# Tuning a minibinder against a HicB family antitoxin

The target, a HicB family antitoxin from Lactobacillaceae: MKMLHYKDYYGTVNISEEDNVLYGKVIGIKGLLSYEGETVEELKQDFHNVVDEYIADCKRNNIKPQVSYKGTFNVRITPELHKDLAEYAEANNESLNSAVTTAIERLVLR

The starting binder, 89 residues long: MPGAEILIPAKSKEEAEERGKKLKEVIGLVKYKTFKFKGEYWLYFKVLRYRKSKVIRKMMIEALREVYGDPPFVTKEEIKKLLKEVEEQ

This is the structural model for those sequences.
Amino acid sequence: MKMLHYKDYYGTVNISEEDNVLYGKVIGIKGLLSYEGETVEELKQDFHNVVDEYIADCKRNNIKPQVSYKGTFNVRITPELHKDLAEYAEANNESLNSAVTTAIERLVLR
Amino acid sequence: MPGAEILIPAKSKEEAEERGKKLKEVIGLVKYKTFKFKGEYWLYFKVLRYRKSKVIRKMMIEALREVYGDPPFVTKEEIKKLLKEVEEQ
Repeated sequence: MKMLHYKDYYGTVNISEEDNVLYGKVIGIKGLLSYEGETVEELKQDFHNVVDEYIADCKRNNIKPQVSYKGTFNVRITPELHKDLAEYAEANNESLNSAVTTAIERLVLR
Repeated sequence: MPGAEILIPAKSKEEAEERGKKLKEVIGLVKYKTFKFKGEYWLYFKVLRYRKSKVIRKMMIEALREVYGDPPFVTKEEIKKLLKEVEEQ
């Protein structure tokens, strides 16, 4: 399902049959920033509201706001795969990070 | 879980503050304060986005359990009474 996007934030969209409501949460940050709405329009507005409230709260508390995707993350792979990737990167005169980027692009951009 | 305010005991001022900071990290939009009352330390917090849906409230409860496990809860009336007494001290 397509995610909501506002400023530097992304959020999920789900249906709660029990509550008869649309809902979601901001992803990629620490903290539970949730929102809900009875219509798509209300859901989008509540998502915008929670993002704006979060940014304002960070400012009041002198905290730099997190964003949904900063482009860094940790992975855990086997030593053998790590070695093979490092050898590939060296053979192609590129950094390990560059080789990982290429692999990810092949996976998600097709 | 009724209301958006919770009061939890702590073993020390340092523990109350540390838990409050962790709560802010996990919940995000929360206001908290620590205080001492009748020889015990307390952490009061208020969730800044109240939601009526059960699904959102369940998500909030699960996030709170990550910070506190299964903390003791008191009735809404007991919380109001205690907070008023603390504000008057």

The site spanned target strands bearing Tyr23, Ser34 and Glu36, neighboring loops, and a helix carrying the acidic Asp46, Glu53 and Asp57. The binder met it with two helices and the loops near them. Every structure was a prediction, and every binding outcome was inferred from those models without measurement.

Mutations always refer to the binder. Each design was built on, and compared with, the best so far, called the working design.

## The two helices and the loop before helix 2

The first design combined I6Q and I56Q. Binder Ile6, in strand 1, had no stable target contact, while Ile56, in helix 2, rested against target Tyr23 and Ser34. Predicted affinity rose, and this became the working design. Gln6 stayed unengaged, but Gln56 hydrogen-bonded to target Ser34 and the Tyr35 backbone and touched Glu36. A polar side chain probably suited this polar strand surface, although neither mutation was tested alone.

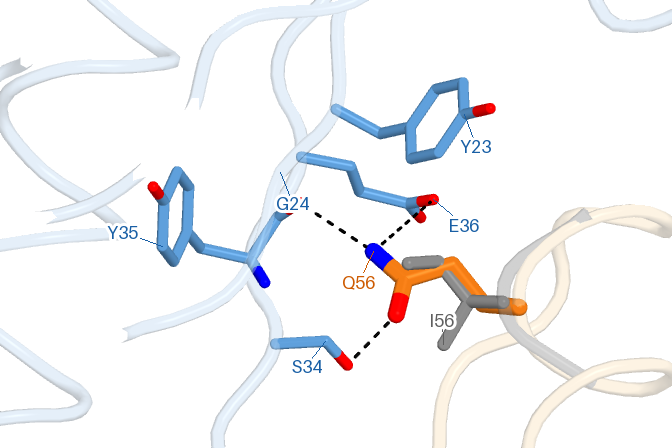
I56Q beside target Tyr23, Ser34, Tyr35 and Glu36, with the old side chain gray, the new one orange and target residues blue. Dashes in these pictures mark polar contacts in a single prediction; the discussion ignores those that don't recur across predictions.

Next came V26H and K52Y. Binder Val26, in helix 1, made a backbone hydrogen bond with target Leu32, and loop residue Lys52 grazed target Glu36. Predicted binding was much weaker. His26 kept the backbone bond and Tyr52 still grazed Glu36, so the contacts did not explain the drop.

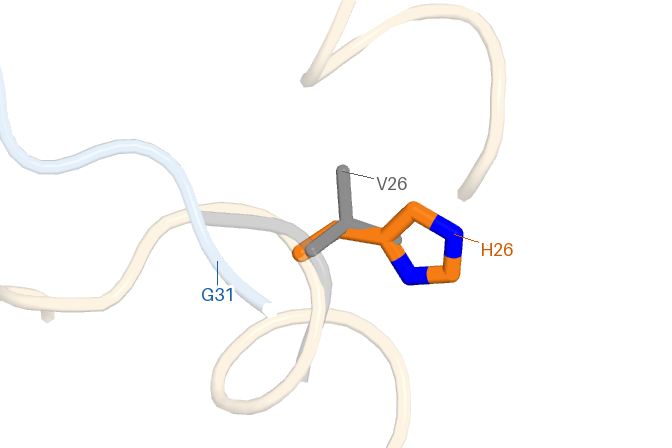
V26H near target Gly31.

R51P and Q56T changed binder Arg51, a loop residue that touched target Glu36 and formed a salt bridge with Asp46, and Gln56, with its hydrogen bonds to the target strand. The calculation favored the pair, and both were carried forward. Pro51 gave up the salt bridge, while Thr56 lay against target Tyr23 and hydrogen-bonded to Glu36. Threonine offers both a methyl group and a hydroxyl, plausibly matching these neighbors, and proline may have stiffened the loop.

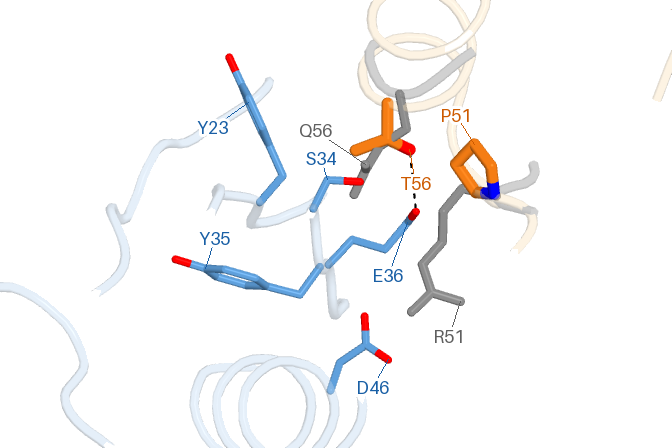
Q56T and R51P with target Tyr23, Ser34, Glu36 and Asp46.

## Charged pairs and the loops

E25R was paired with L48P. Binder Glu25, in helix 1, formed a salt bridge with target Lys30 and a backbone bond with Gly31; loop residue Leu48 only brushed target Asp57. Predicted affinity decreased. Arg25 retained just the backbone bond, and Pro48 made no lasting contact. A positive charge near Lys30 may have been unwelcome, or proline may have strained the loop.

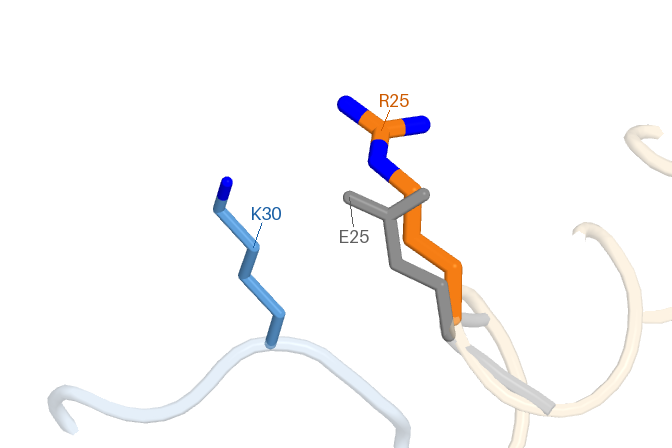
E25R beside target Lys30.

Another design joined E25R to S53F. Besides the Glu25 salt bridge, this altered binder Ser53, a loop residue that touched target Asp19 and hydrogen-bonded to Glu36 through both backbone and side chain. It was disfavored by the calculation. Arg25 again lost Lys30, and Phe53 touched target Val21, Glu36 and Gly37 without hydrogen bonding. The added surface apparently did not repay the lost polar contacts.

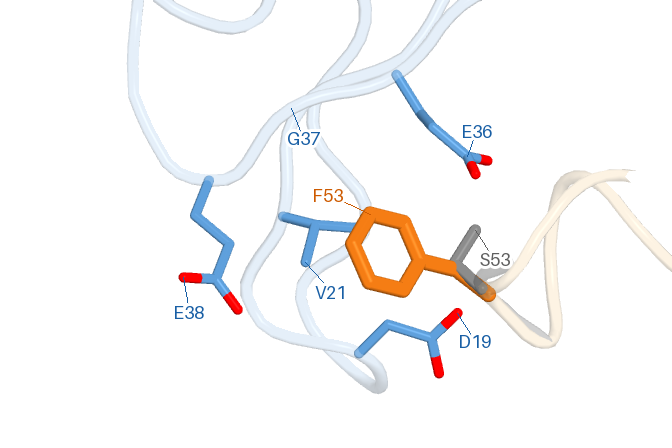
S53F among target Asp19, Val21, Glu36 and Gly37.

R49G and T56I followed. Binder Arg49 reached from its loop to form salt bridges with target Asp46 and Glu53, bond to the Ser34 backbone and lean on Val50; Thr56 engaged target Tyr23 and Glu36. Predicted affinity fell sharply. Gly49 held no target contact, and Ile56 touched Tyr23, Ser34 and Glu36 without a hydrogen bond. Removing a positive side chain from between acidic residues was probably the larger cost.

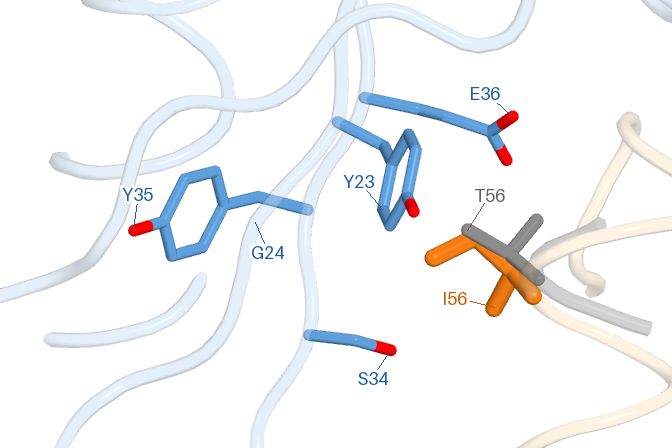
T56I against target Tyr23, Ser34 and Glu36.

In helix 1, E25R and I27N replaced the binder's salt-bridge partner for target Lys30 and an isoleucine whose backbone bonded to target Leu32. The calculation strongly disfavored this design. Arg25 kept only its backbone bond, and Asn27 merely skimmed target Gly31 and Leu32. Since the other E25R designs had suffered less, I27N may have unsettled this end of the helix.

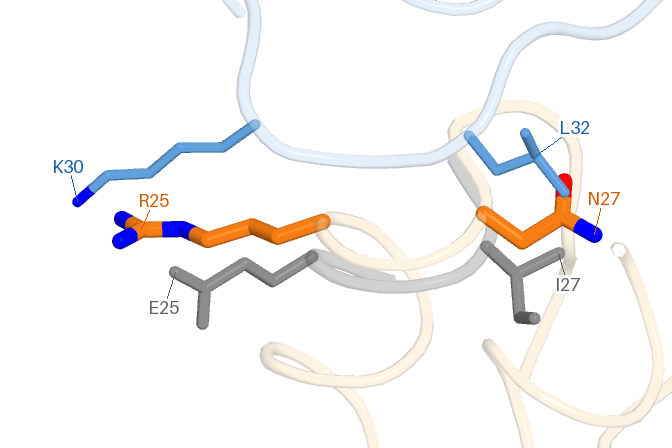
E25R and I27N near target Lys30 and Leu32.

E25K came with L29Q. Binder Glu25 faced target Lys30, while loop residue Leu29 nestled against target Leu33, Glu53, Tyr54 and Asp57. A large decrease in predicted affinity followed. Lys25 hardly reached the target, and Gln29 kept Leu33 and hydrogen-bonded to Glu53 but lost Tyr54 and Asp57. The new bond seemed a poor exchange for leucine's nonpolar fit, though E25K could share the blame.

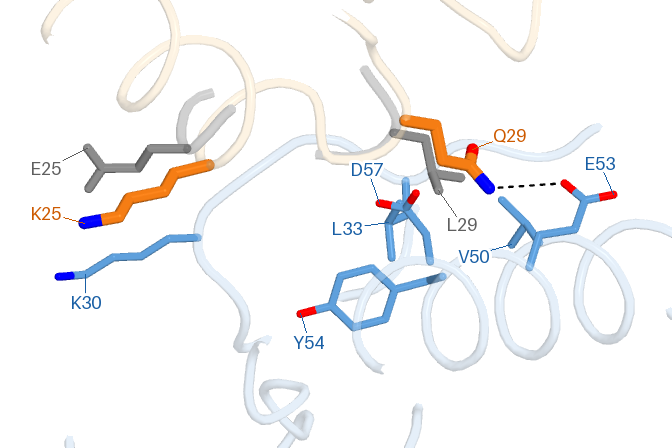
L29Q and E25K with target Lys30, Leu33, Glu53, Tyr54 and Asp57.

## The approach to target Glu36

S53I and T56I replaced binder hydroxyl groups that each hydrogen-bonded to target Glu36. Predicted binding was weaker. Ile53 touched target Asp19, Val21, Tyr23 and Glu36, keeping the backbone bond, while Ile56 lay against Tyr23, Lys25 and Ser34. Neither side chain could donate a hydrogen bond, which likely left the glutamate less well satisfied. Binder Val55 also lost its backbone bond to target Asp19.

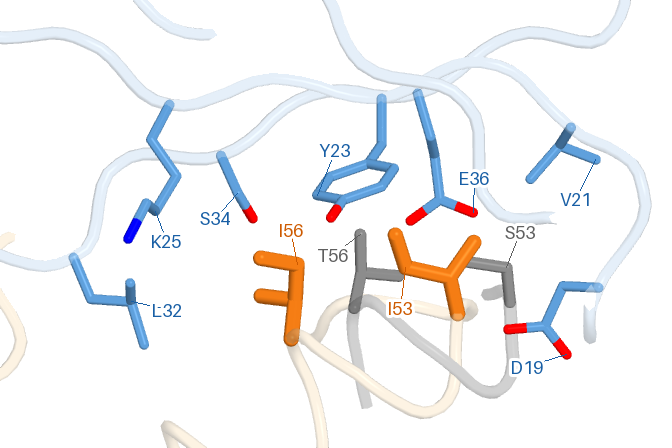
S53I and T56I with target Asp19, Val21, Tyr23, Ser34 and Glu36.

S53N and M59I altered binder Ser53, bonded to target Glu36, and Met59, which stretched from helix 2 across target Tyr23, Lys25 and Leu32. Predicted affinity was essentially unchanged, and the working design stayed. Asn53 preserved the Glu36 hydrogen bonds, while Ile59 reached only Leu32. Keeping those bonds may have mattered more than keeping methionine's reach, unless the two effects canceled.

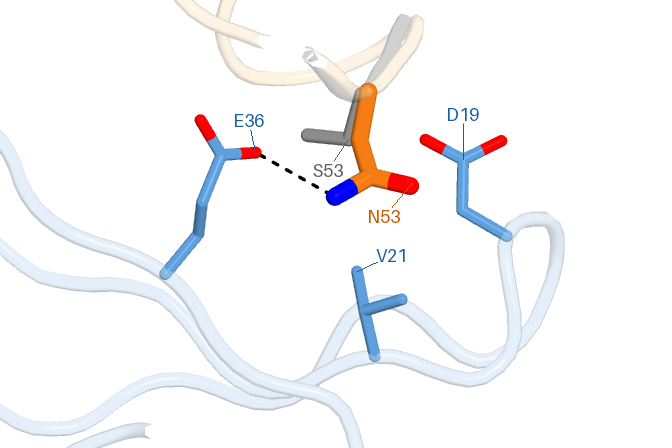
S53N beside target Asp19, Val21 and Glu36.

## Around target Leu33 and Tyr54

G28L was combined with Y68L. Binder Gly28, in the loop after helix 1, lightly brushed target Gly31, Leu32 and Asp57; Tyr68, in helix 2, had no regular target contact. Predicted affinity increased, and both mutations entered the working design. Leu28 settled against target Gly31, Leu33 and Tyr54, probably covering nonpolar surface that glycine could not, while Leu68 stayed off the interface. Binder Glu25 lost its target contacts, suggesting that its salt bridge was dispensable here.

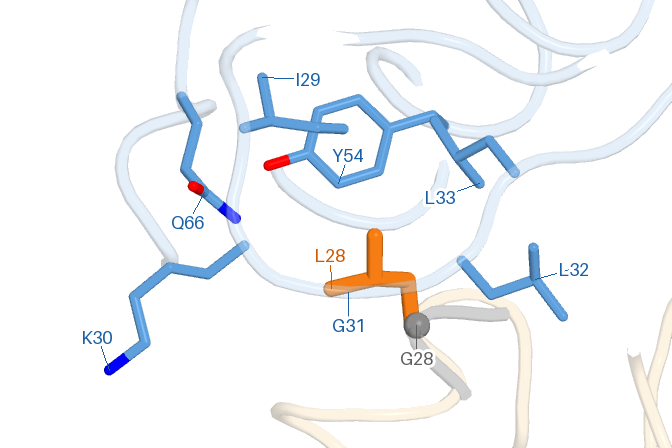
G28L with target Gly31, Leu32, Leu33 and Tyr54.

L29H and S53N changed the binder leucine lying against target Leu33 and Tyr54 and the serine bonded to target Glu36. Predicted affinity fell. His29 touched target Leu33, Val50, Glu53 and Tyr54 and bonded to the Tyr54 backbone, but lost Asp57. Asn53 again held Glu36 and had seemed tolerated earlier, so the more polar histidine was the likelier cause.

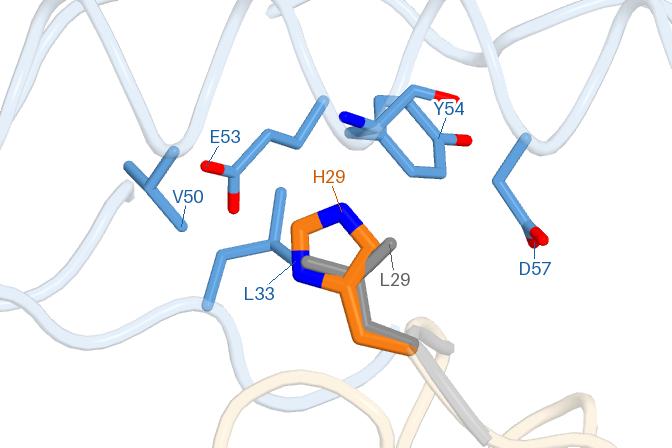
L29H among target Leu33, Val50, Glu53, Tyr54 and Asp57.

L29R revisited that leucine, together with V55N. Binder Val55, in helix 2, sat against target Ser16, Asp19 and Tyr23, with a backbone bond to Asp19. Predicted binding became far weaker. Arg29 formed a salt bridge with target Asp57 but left Leu33 and Tyr54 and approached the like-charged target Arg60. Asn55 hydrogen-bonded to Ser16 and Tyr23 while losing Asp19. Both mutations traded nonpolar fit for polar contacts, apparently at a loss.

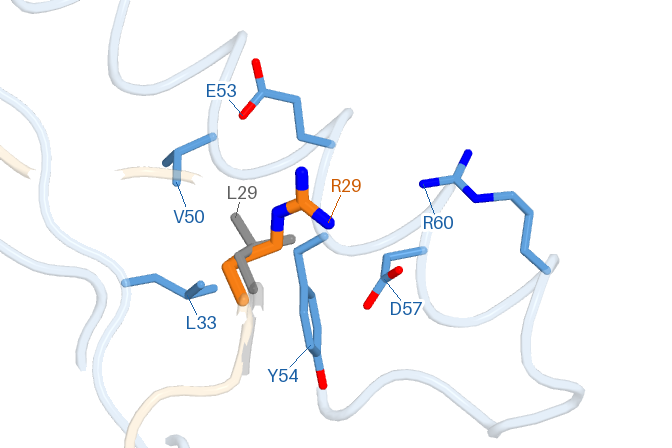
L29R with target Leu33, Tyr54, Asp57 and Arg60.

L29K and R49F replaced binder Leu29, on the target's Leu33 and Tyr54 patch, and Arg49, which bridged target Asp46 and Glu53. The calculation heavily disfavored the combination. Lys29 engaged only target Glu53, through a salt bridge, and Phe49 found no steady partner. Moving the positive charge to position 29 probably sacrificed both the nonpolar patch and the arginine's network.

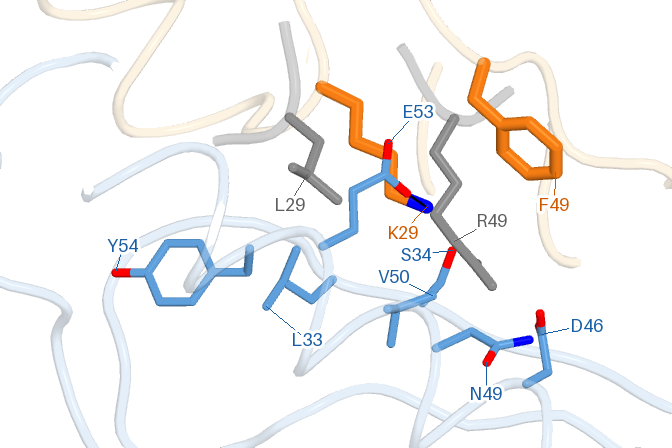
L29K and R49F with target Leu33, Asp46, Glu53 and Tyr54.

## Both ends of the interface

L28S and T56D altered binder Leu28, against target Gly31, Leu33 and Tyr54, and Thr56, against target Tyr23 and Glu36. Predicted affinity dropped steeply. Ser28 kept those neighbors and added hydrogen bonds to the target backbone, but offered less nonpolar surface. Asp56 bonded to target Ser34, lost Tyr23 and placed a negative charge beside Glu36. Repulsion and thinner packing could both have contributed.

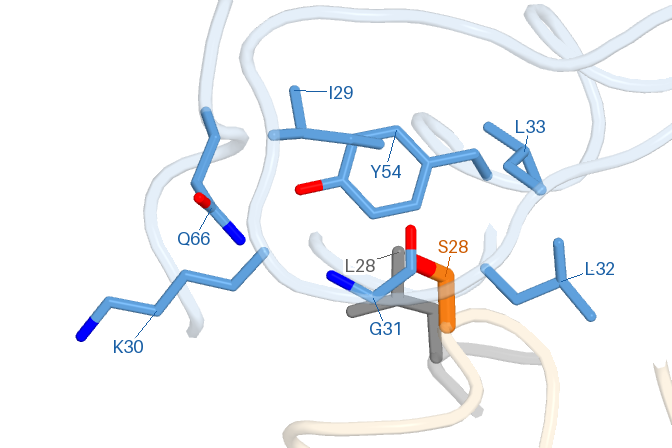
L28S with target Gly31, Leu32, Leu33 and Tyr54.

V26A and K52H changed binder residues that contacted the target through backbone bonds, Val26 to Leu32 and Lys52 to Glu36. Predicted binding held about level, and neither was adopted. Ala26 and His52 preserved those bonds, as expected for main-chain contacts, although the earlier V26H and K52Y design showed that not every pair of side chains fitted.

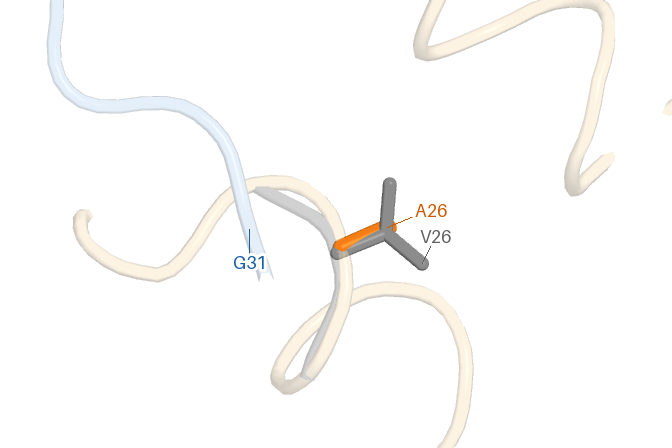
V26A near target Gly31.

## What the target wants from a binder

The best design carried I6Q, G28L, R51P, I56T and Y68L. Its modelled interface was confident, and its predicted binding was far stronger than the starting binder's.

Its sequence: MPGAEQLIPAKSKEEAEERGKKLKEVILLVKYKTFKFKGEYWLYFKVLRYPKSKVTRKMMIEALREVLGDPPFVTKEEIKKLLKEVEEQ

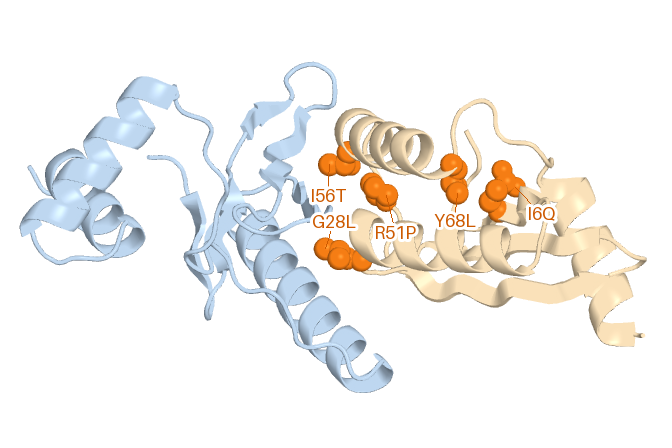
The final complex, with the target pale blue, the binder pale orange and side chains that differ from the start as orange spheres.

Because mutations came in pairs, individual preferences remained inferences. The predictions favored leucines at binder positions 28 and 29, covering target Leu33 and Tyr54, and arginine at 49, engaging target Asp46 and Glu53. Around target Glu36 they favored compact hydrogen-bond donors: serine or asparagine at 53 and threonine at 56, following a loop with proline at 51. Binder Val55 and Met59 covered target Tyr23, binder Lys24 paired with target Asp57, and backbone bonds from binder positions 26 and 52 to 55 helped hold the arrangement.

The calculation disfavored designs with polar or charged residues at binder position 29, loss of Arg49, bulky nonpolar residues at 53, isoleucine or aspartate in place of Thr56, or a positive charge at 25. Overall, the predictions favored nonpolar side chains on the target's nonpolar patch and donors or positive charge at its acidic residues; extra hydrogen bonds elsewhere did not make up for losing either.